# A nanobody against intraflagellar transport protein 56-like protein

We started with a 125-residue nanobody lying against a mostly helical patch of its target, an intraflagellar transport protein 56-like protein from Bilateria. The complexes were all modeled, so every structure and binding outcome here is a prediction, not a measurement.

Target sequence: MGQFFYSAKAFDLLEKIDTNPEYWEGKRGACCGLFQMIVAKKEPKEMIHEIFTLLRNSSNPQTEQIIKVMKNWGKENNVIV

Starting nanobody: QVQLVESGGGLVQAGGSLRLSCAASGRTSSITVMGWFRQAPGKEREFVAAISIRRGSTYYADSVKGRFTISRDNAKNTVYLQMNSLKPEDTAVYYCAALTVPRDSSGGLEPSFYWGQGTQVTVSS

Numbering runs sequentially along each chain, without an antibody scheme. The nanobody's CDR3 covered target Ala10, Phe11, Leu14 and Tyr23 and formed a salt bridge to target Glu22. CDR2 met target Leu13, Lys16, Ile17 and Asp18, while CDR1 and framework Phe47 added nonpolar contacts. A script chose the replacements, always in the nanobody, and each variant was compared with the best design so far, which we'll call the template.

## p.Ser52Thr and p.Tyr59Gly

Both positions were in CDR2, where Ser52 grazed target Ile17 and Tyr59 rested against target Lys16. Introducing these replacements was predicted to lower binding sharply, and the template stayed. No reliable pose emerged. Glycine removed an entire aromatic ring, a plausible cost, though threonine may have contributed.

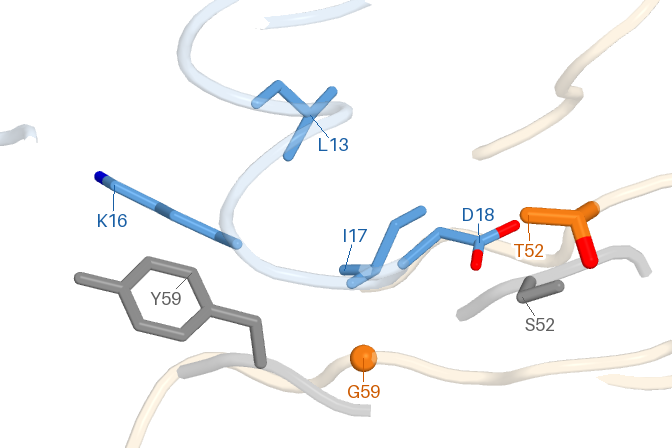
p.Ser52Thr and p.Tyr59Gly near target Leu13, Lys16, Ile17 and Asp18, with old side chains gray, new ones orange and target residues blue. The close-ups each come from a single predicted structure, whose polar contacts are dashed; only those that persist from model to model count as bonds in the text.

## p.Val33Ile and p.Arg55Gly

Val33 in CDR1 touched target Ile17, and Arg55 in CDR2 formed a salt bridge with target Asp18. Carrying both replacements, the nanobody was expected to bind about as before, so we kept the template. Ile33 reached target Leu13 and Leu14 as well, and Tyr59 gained target Ile17. However, the salt bridge disappeared, as did Ser57's hydrogen bond to the target backbone. Gains and losses may have canceled.

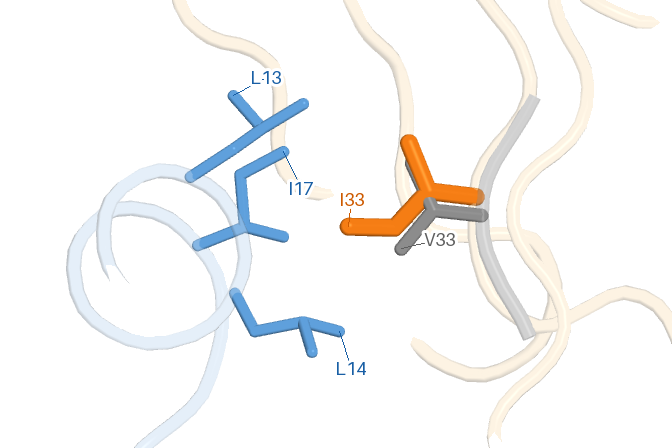
p.Val33Ile beside target Leu13, Leu14 and Ile17.

## p.Leu99Ser and p.Phe113Tyr

In CDR3, Leu99 lay against target Ala10 and Leu14, and Phe113 against that same alanine. When these replacements entered the template, predicted binding declined steeply, and we set the variant aside. The model could not place it with confidence. Both changes brought hydroxyls to a nonpolar surface, where shedding water probably earned little in return.

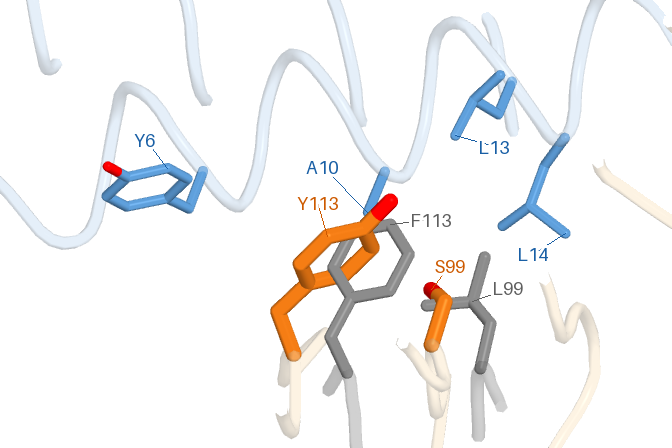
p.Phe113Tyr and p.Leu99Ser with target Tyr6, Ala10, Leu13 and Leu14.

## p.Ser52Asn and p.Phe113Trp

Again, Ser52 only brushed target Ile17, and Phe113 touched target Ala10. Introducing this pair raised predicted binding, and the variant became the template. Asn52 hydrogen-bonded to target Asp18. Trp113 spread across target Tyr6, Ala10 and Leu13 and hydrogen-bonded to the Tyr6 backbone, something phenylalanine's ring cannot do. Pro111 gained target Ser7, while Ser57 traded its bond to the target Ile17 backbone for one to Asp18. Either replacement could explain the gain.

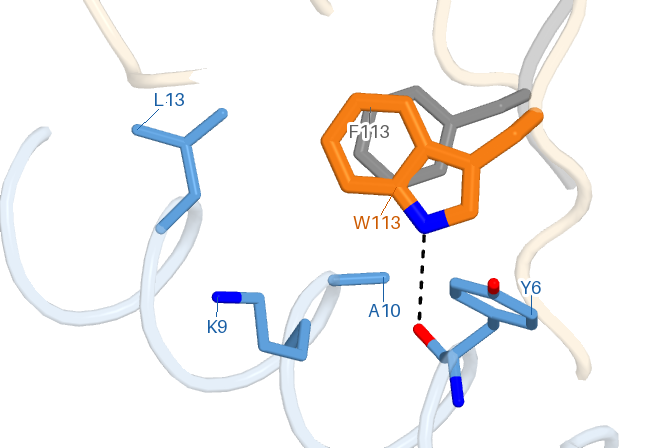
p.Phe113Trp among target Tyr6, Lys9, Ala10 and Leu13.

## p.Gly107Leu and p.Trp113Gln

Gly107 in CDR3 skimmed target Glu22, and Trp113 held the contacts we just saw. With these changes, the nanobody was predicted to bind far less readily, and the template stood. No dependable pose was found. Glutamine can donate a hydrogen bond but lacks tryptophan's broad face, and leucine may have strained a loop that relied on glycine's flexibility.

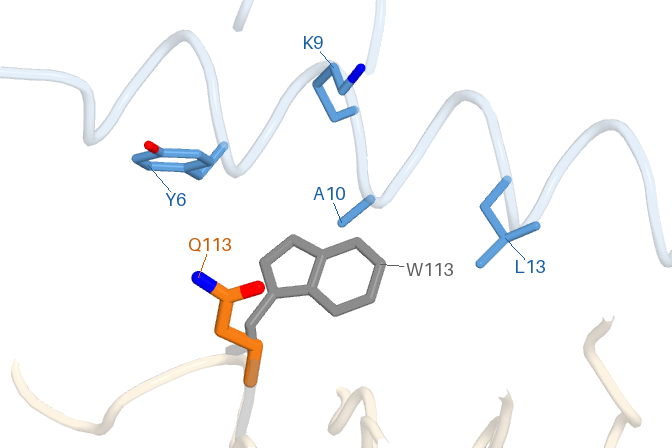
p.Trp113Gln, overlaid on the template's pose, with target Tyr6, Lys9, Ala10 and Leu13.

## p.Ala50Pro, p.Arg55Gly, p.Ser57Thr and p.Leu99Glu

Ala50 in CDR2 touched target Leu13, Arg55 now only grazed target Asp18, Ser57 hydrogen-bonded to that aspartate, and Leu99 covered target Ala10 and Leu14. When all four were replaced, modeled binding fell heavily, and nothing carried forward. The pose was uncertain. A charge against nonpolar residues and a proline within a strand were the likeliest culprits.

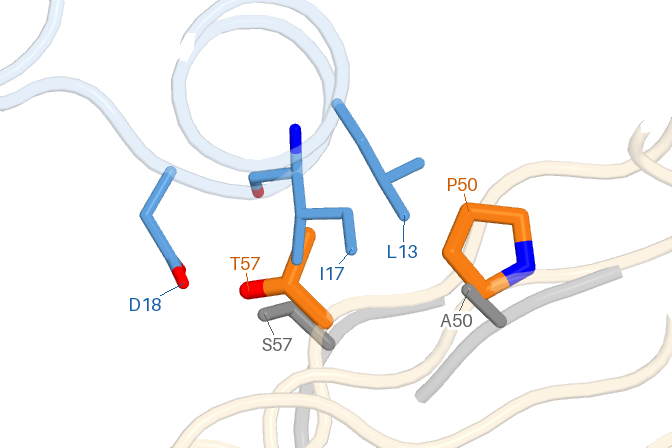
p.Ser57Thr and p.Ala50Pro, overlaid on the template's pose, near target Leu13, Ile17 and Asp18.

## p.Tyr59Arg and p.Leu109Ile

Tyr59 leaned on target Lys16, while Leu109 in CDR3 nestled against target Phe11, Glu22 and Tyr23. Introducing these replacements lowered predicted binding, so the template remained. Both new residues kept the same partners. Asn52 and Ser57 gained contacts with target Ile17, and Pro111 lost target Ser7. The contacts did not readily explain the decline, although arginine beside lysine might have been repelled.

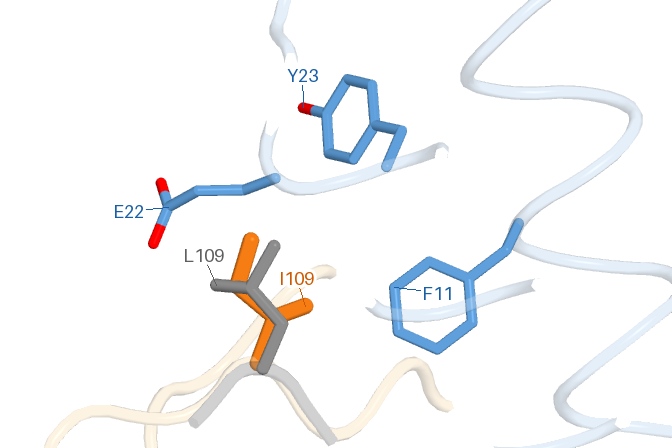
p.Leu109Ile against target Phe11, Glu22 and Tyr23.

## p.Asn52Arg and p.Leu99Met

Asn52 hydrogen-bonded to target Asp18, and Leu99 sat against target Ala10 and Leu14. Bearing this pair, the nanobody was expected to bind less readily, and we kept the template. Arg52 made a salt bridge to the aspartate and touched target Ile17, and Met99 kept leucine's partners. But look farther along: Trp113 lost its backbone bond and target Ala10, and Pro111 lost target Ser7. The longer side chains may have nudged CDR3 out of position.

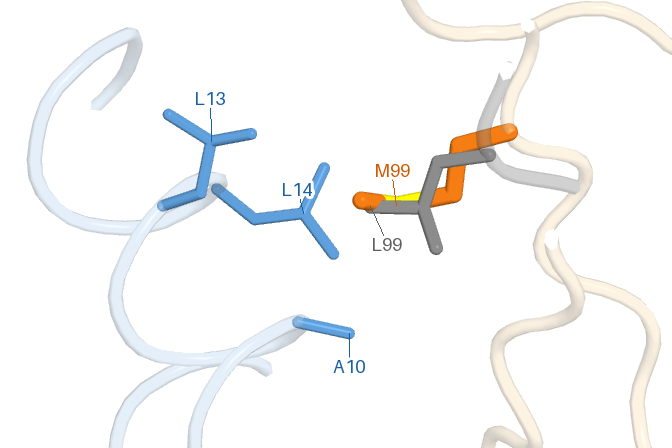
p.Leu99Met beside target Ala10, Leu13 and Leu14.

## p.Leu99Gly and p.Arg103Leu

Leu99 covered target Ala10 and Leu14, and Arg103 supplied CDR3's salt bridge to target Glu22. When both were replaced, predicted binding dropped sharply, leaving the template in place. The model settled on no trustworthy pose. Removing a nonpolar side chain and a charge pair together probably left the loop too little to hold.

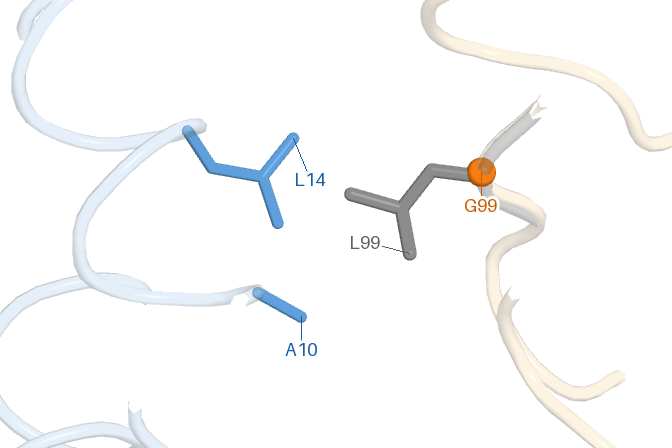
p.Leu99Gly, overlaid on the template's pose, with target Ala10 and Leu14.

## p.Ala50Gly, p.Ser57Gln, p.Leu99Met and p.Leu109Asp

Ala50 met target Leu13, and Ser57 bonded to target Asp18. Leu99 touched target Ala10 and Leu14, and Leu109 touched target Phe11, Glu22 and Tyr23. Introducing these four replacements was predicted to lower binding greatly, and none was kept. Placement was unreliable. I would suspect Asp109, an acid facing aromatic rings and another acid, but it was not tested alone.

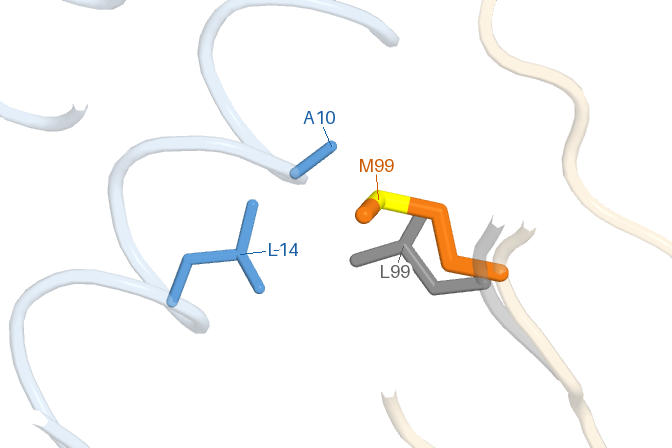
p.Leu99Met, overlaid on the template's pose, near target Ala10 and Leu14.

## p.Tyr59Asn, p.Val101Pro, p.Leu109Asp and p.Pro111Val

Tyr59 touched target Lys16. In CDR3, Val101 met target Leu14, Leu109 met target Phe11, Glu22 and Tyr23, and Pro111 met target Ser7, Ala10 and Phe11. So altered, the nanobody was predicted to bind much less readily, and the template was unchanged. No convincing pose appeared. Besides that acid again, adding one proline and removing another could have reshaped the loop.

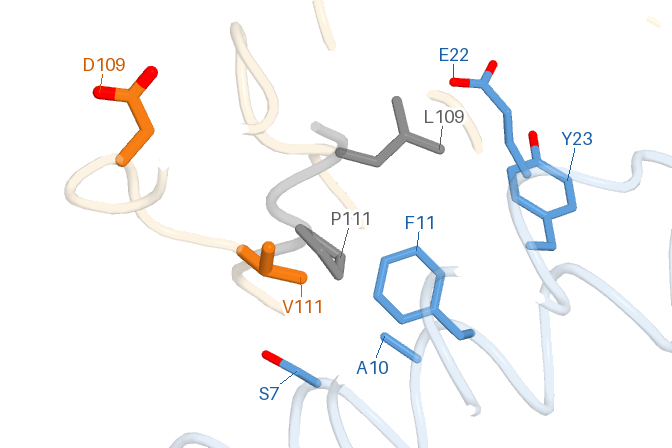
p.Pro111Val and p.Leu109Asp, overlaid on the template's pose, with target Ser7, Ala10, Phe11, Glu22 and Tyr23.

## p.Val33Ser and p.Pro111Tyr

Val33 contacted target Ile17, and Pro111 fitted against target Ser7, Ala10 and Phe11. When these replacements were introduced, computed binding declined severely, and we stayed with the template. The complex could not be modeled reliably. Tyrosine may have been too bulky for proline's place, while serine put a polar group beside a nonpolar residue.

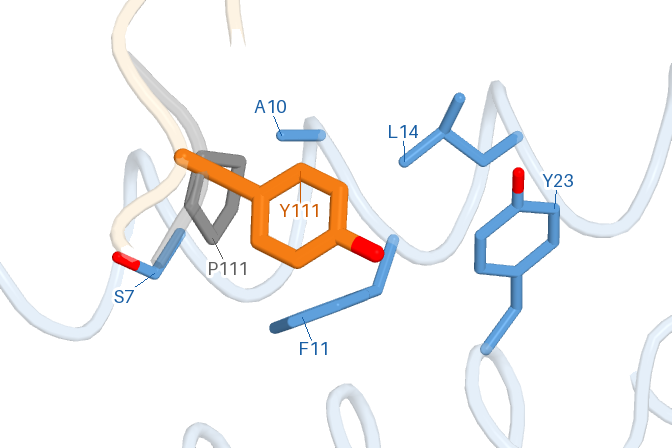
p.Pro111Tyr, overlaid on the template's pose, among target Ser7, Ala10, Phe11, Leu14 and Tyr23.

## p.Asn52Asp, p.Arg55Lys, p.Gly107Asp and p.Leu109Phe

Asn52 bonded to target Asp18, which Arg55 brushed. Gly107 skimmed target Glu22, and Leu109 lay against target Phe11, Glu22 and Tyr23. Introducing this set lowered predicted binding drastically, and the template held. The pose was again in doubt. Each new aspartate would have faced a target acid, suggesting repulsion, and phenylalanine may have crowded its neighbors.

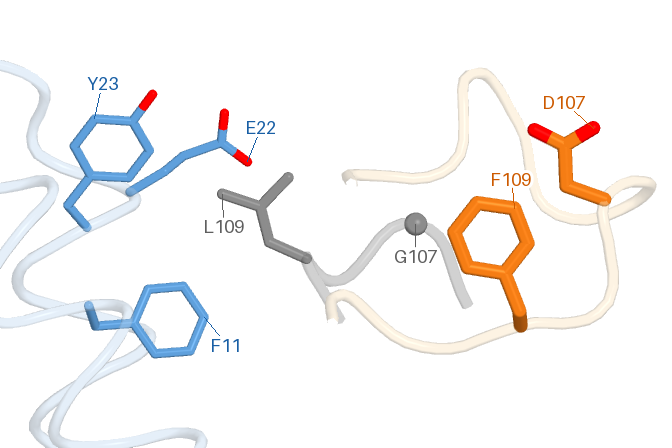
p.Leu109Phe and p.Gly107Asp, overlaid on the template's pose, near target Phe11, Glu22 and Tyr23.

## p.Val33Ala and p.Leu99Val

Val33 touched target Ile17, and Leu99 touched target Ala10 and Leu14. With both replacements, the nanobody was predicted to bind more readily, and this became the template. The new side chains made only light contact, Ala33 with target Leu14 and Ile17, and Val99 with target Ala10, Leu13 and Leu14. Their neighbors gained, though: Thr32 reached target Leu14, Asn52 met target Ile17, and Ser57 regained its backbone bond there. Trimming bulk while staying nonpolar perhaps let the surfaces settle together.

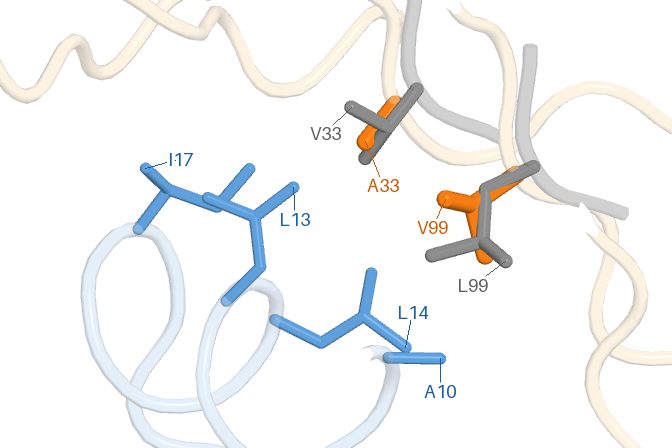
p.Leu99Val and p.Val33Ala with target Ala10, Leu13, Leu14 and Ile17.

## p.Arg55Ser, p.Ser57Asn, p.Val99Ile and p.Pro102Val

In this template, Arg55 formed a salt bridge with target Asp18, and Ser57 bonded to the target Ile17 backbone. Val99 lightly touched target Ala10, Leu13 and Leu14, while Pro102 in CDR3 had no lasting partner. When the four replacements went in, predicted binding improved, giving us a new template.

Ser55 and Asn57 both hydrogen-bonded to target Asp18, and Asn52 shifted its packing from target Ile17 to that aspartate. Ala50 and Tyr59 picked up target Ile17. Ile99 pressed more fully against valine's three partners, while Val102 made no persistent contact. Hydrogen bonds around the acid and a better-filled nonpolar patch probably helped, though their shares could not be separated.

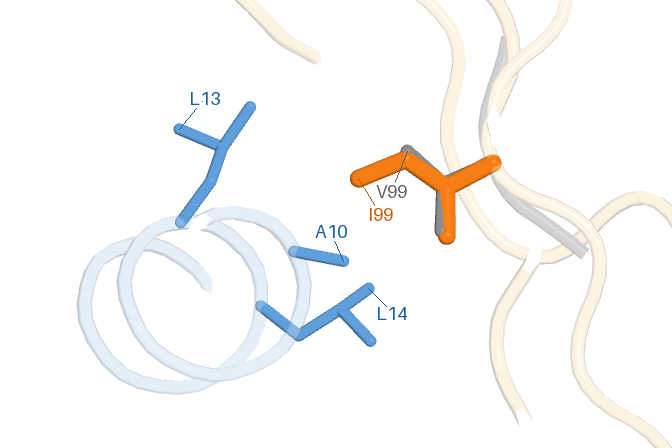
p.Val99Ile against target Ala10, Leu13 and Leu14.

## p.Leu109Ala and p.Pro111Trp

Leu109 touched target Phe11, Glu22 and Tyr23, and Pro111 touched target Ser7, Ala10 and Phe11. Introducing these replacements was predicted to lower binding substantially, so we retained the template. Ala109 lost all three partners. Trp111 kept target Phe11 and reached Leu14, but gave up Ser7 and Ala10. A large ring at one position apparently could not make up for a gap at the other.

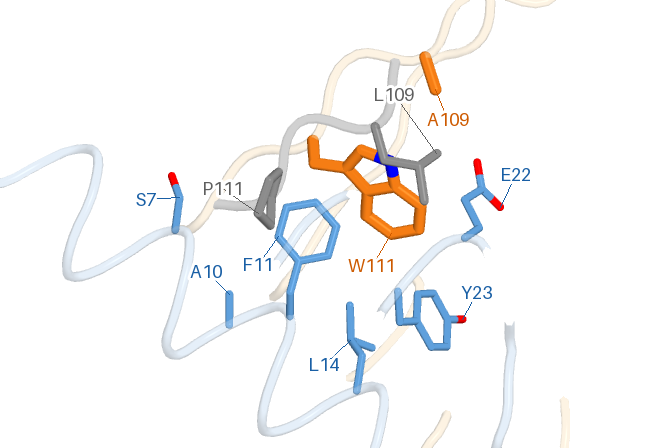
p.Pro111Trp and p.Leu109Ala with target Ser7, Ala10, Phe11, Leu14, Glu22 and Tyr23.

## p.Arg103Tyr and p.Leu109Asn

Arg103 paired with target Glu22, and Leu109 rested against that glutamate and target Phe11 and Tyr23. Carrying this pair, the nanobody was expected to bind less readily, and the template stayed. Neither new residue kept a stable contact. Tyrosine lacked the charge and asparagine the nonpolar surface, which likely loosened this part of CDR3.

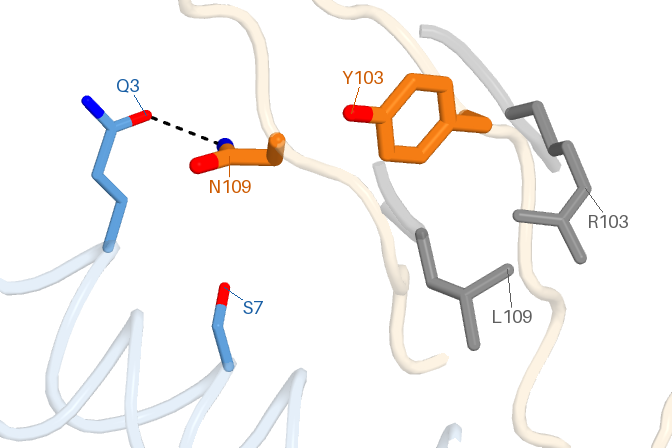
p.Leu109Asn and p.Arg103Tyr, with the template overlaid on the variant's pose and target Gln3 and Ser7 drawn.

## p.Asn57Val and p.Ile99Phe

Asn57 hydrogen-bonded to target Asp18, and Ile99 spanned target Ala10, Leu13 and Leu14. When these replacements were made, predicted binding declined steeply, and neither was kept. Phe99 retained only target Leu13. Val57 and Asn52 moved against target Ile17, with Asn52 bonding to its backbone, while Ser55 lost target Asp18 and Ala50 lost target Ile17. The ring probably fitted poorly, and valine's side chain could offer the acid no hydrogen bond.

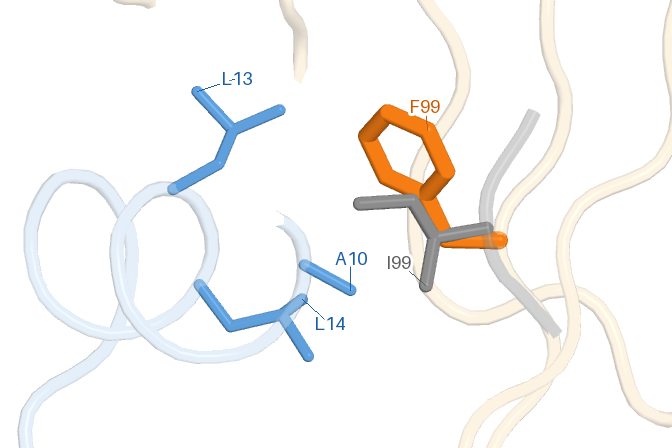
p.Ile99Phe beside target Ala10, Leu13 and Leu14.

## The design we ended with

The best design carried p.Val33Ala, p.Ser52Asn, p.Arg55Ser, p.Ser57Asn, p.Leu99Ile, p.Pro102Val and p.Phe113Trp. It was predicted to bind far better than the starting nanobody, and its interface was modeled with confidence.

Its sequence: QVQLVESGGGLVQAGGSLRLSCAASGRTSSITAMGWFRQAPGKEREFVAAINIRSGNTYYADSVKGRFTISRDNAKNTVYLQMNSLKPEDTAVYYCAAITVVRDSSGGLEPSWYWGQGTQVTVSS

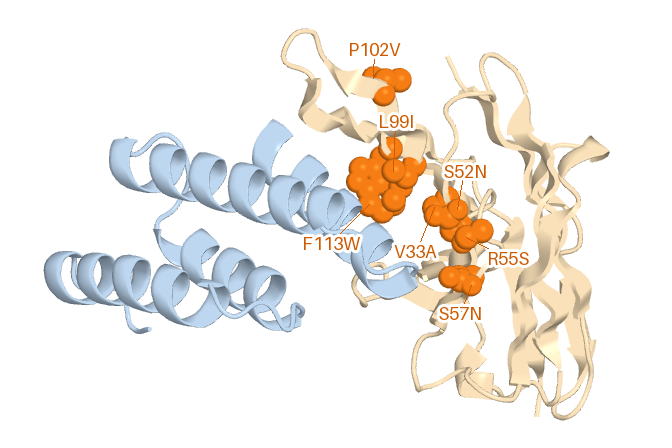
The whole final complex, with the target pale blue, the nanobody pale orange and side chains that differ from the start as orange spheres.

So what does this target want? Replacements always came in groups, so each lesson is an inference. Over target Ala10, Leu13, Leu14 and Ile17, the predictions favored a compact, branched nonpolar residue at nanobody position 99, supported by Thr32, Phe47, Ala50 and Tyr59, with room for alanine at 33. They favored tryptophan at 113, covering target Tyr6, Lys9 and Ala10 and bonding to the Tyr6 backbone. Around target Asp18, they favored short, neutral hydrogen-bond donors: Asn52, Ser55 and Asn57.

They also favored keeping nanobody Arg103 opposite target Glu22, Leu109 against target Phe11 and Tyr23, and Pro111 against target Ser7, Ala10 and Phe11. They argued against acids facing target Asp18 or Glu22, against glycine or polar, long or aromatic side chains at 99, and against large rings at 111. Every variant that replaced Leu109, even with isoleucine, was predicted to bind less well.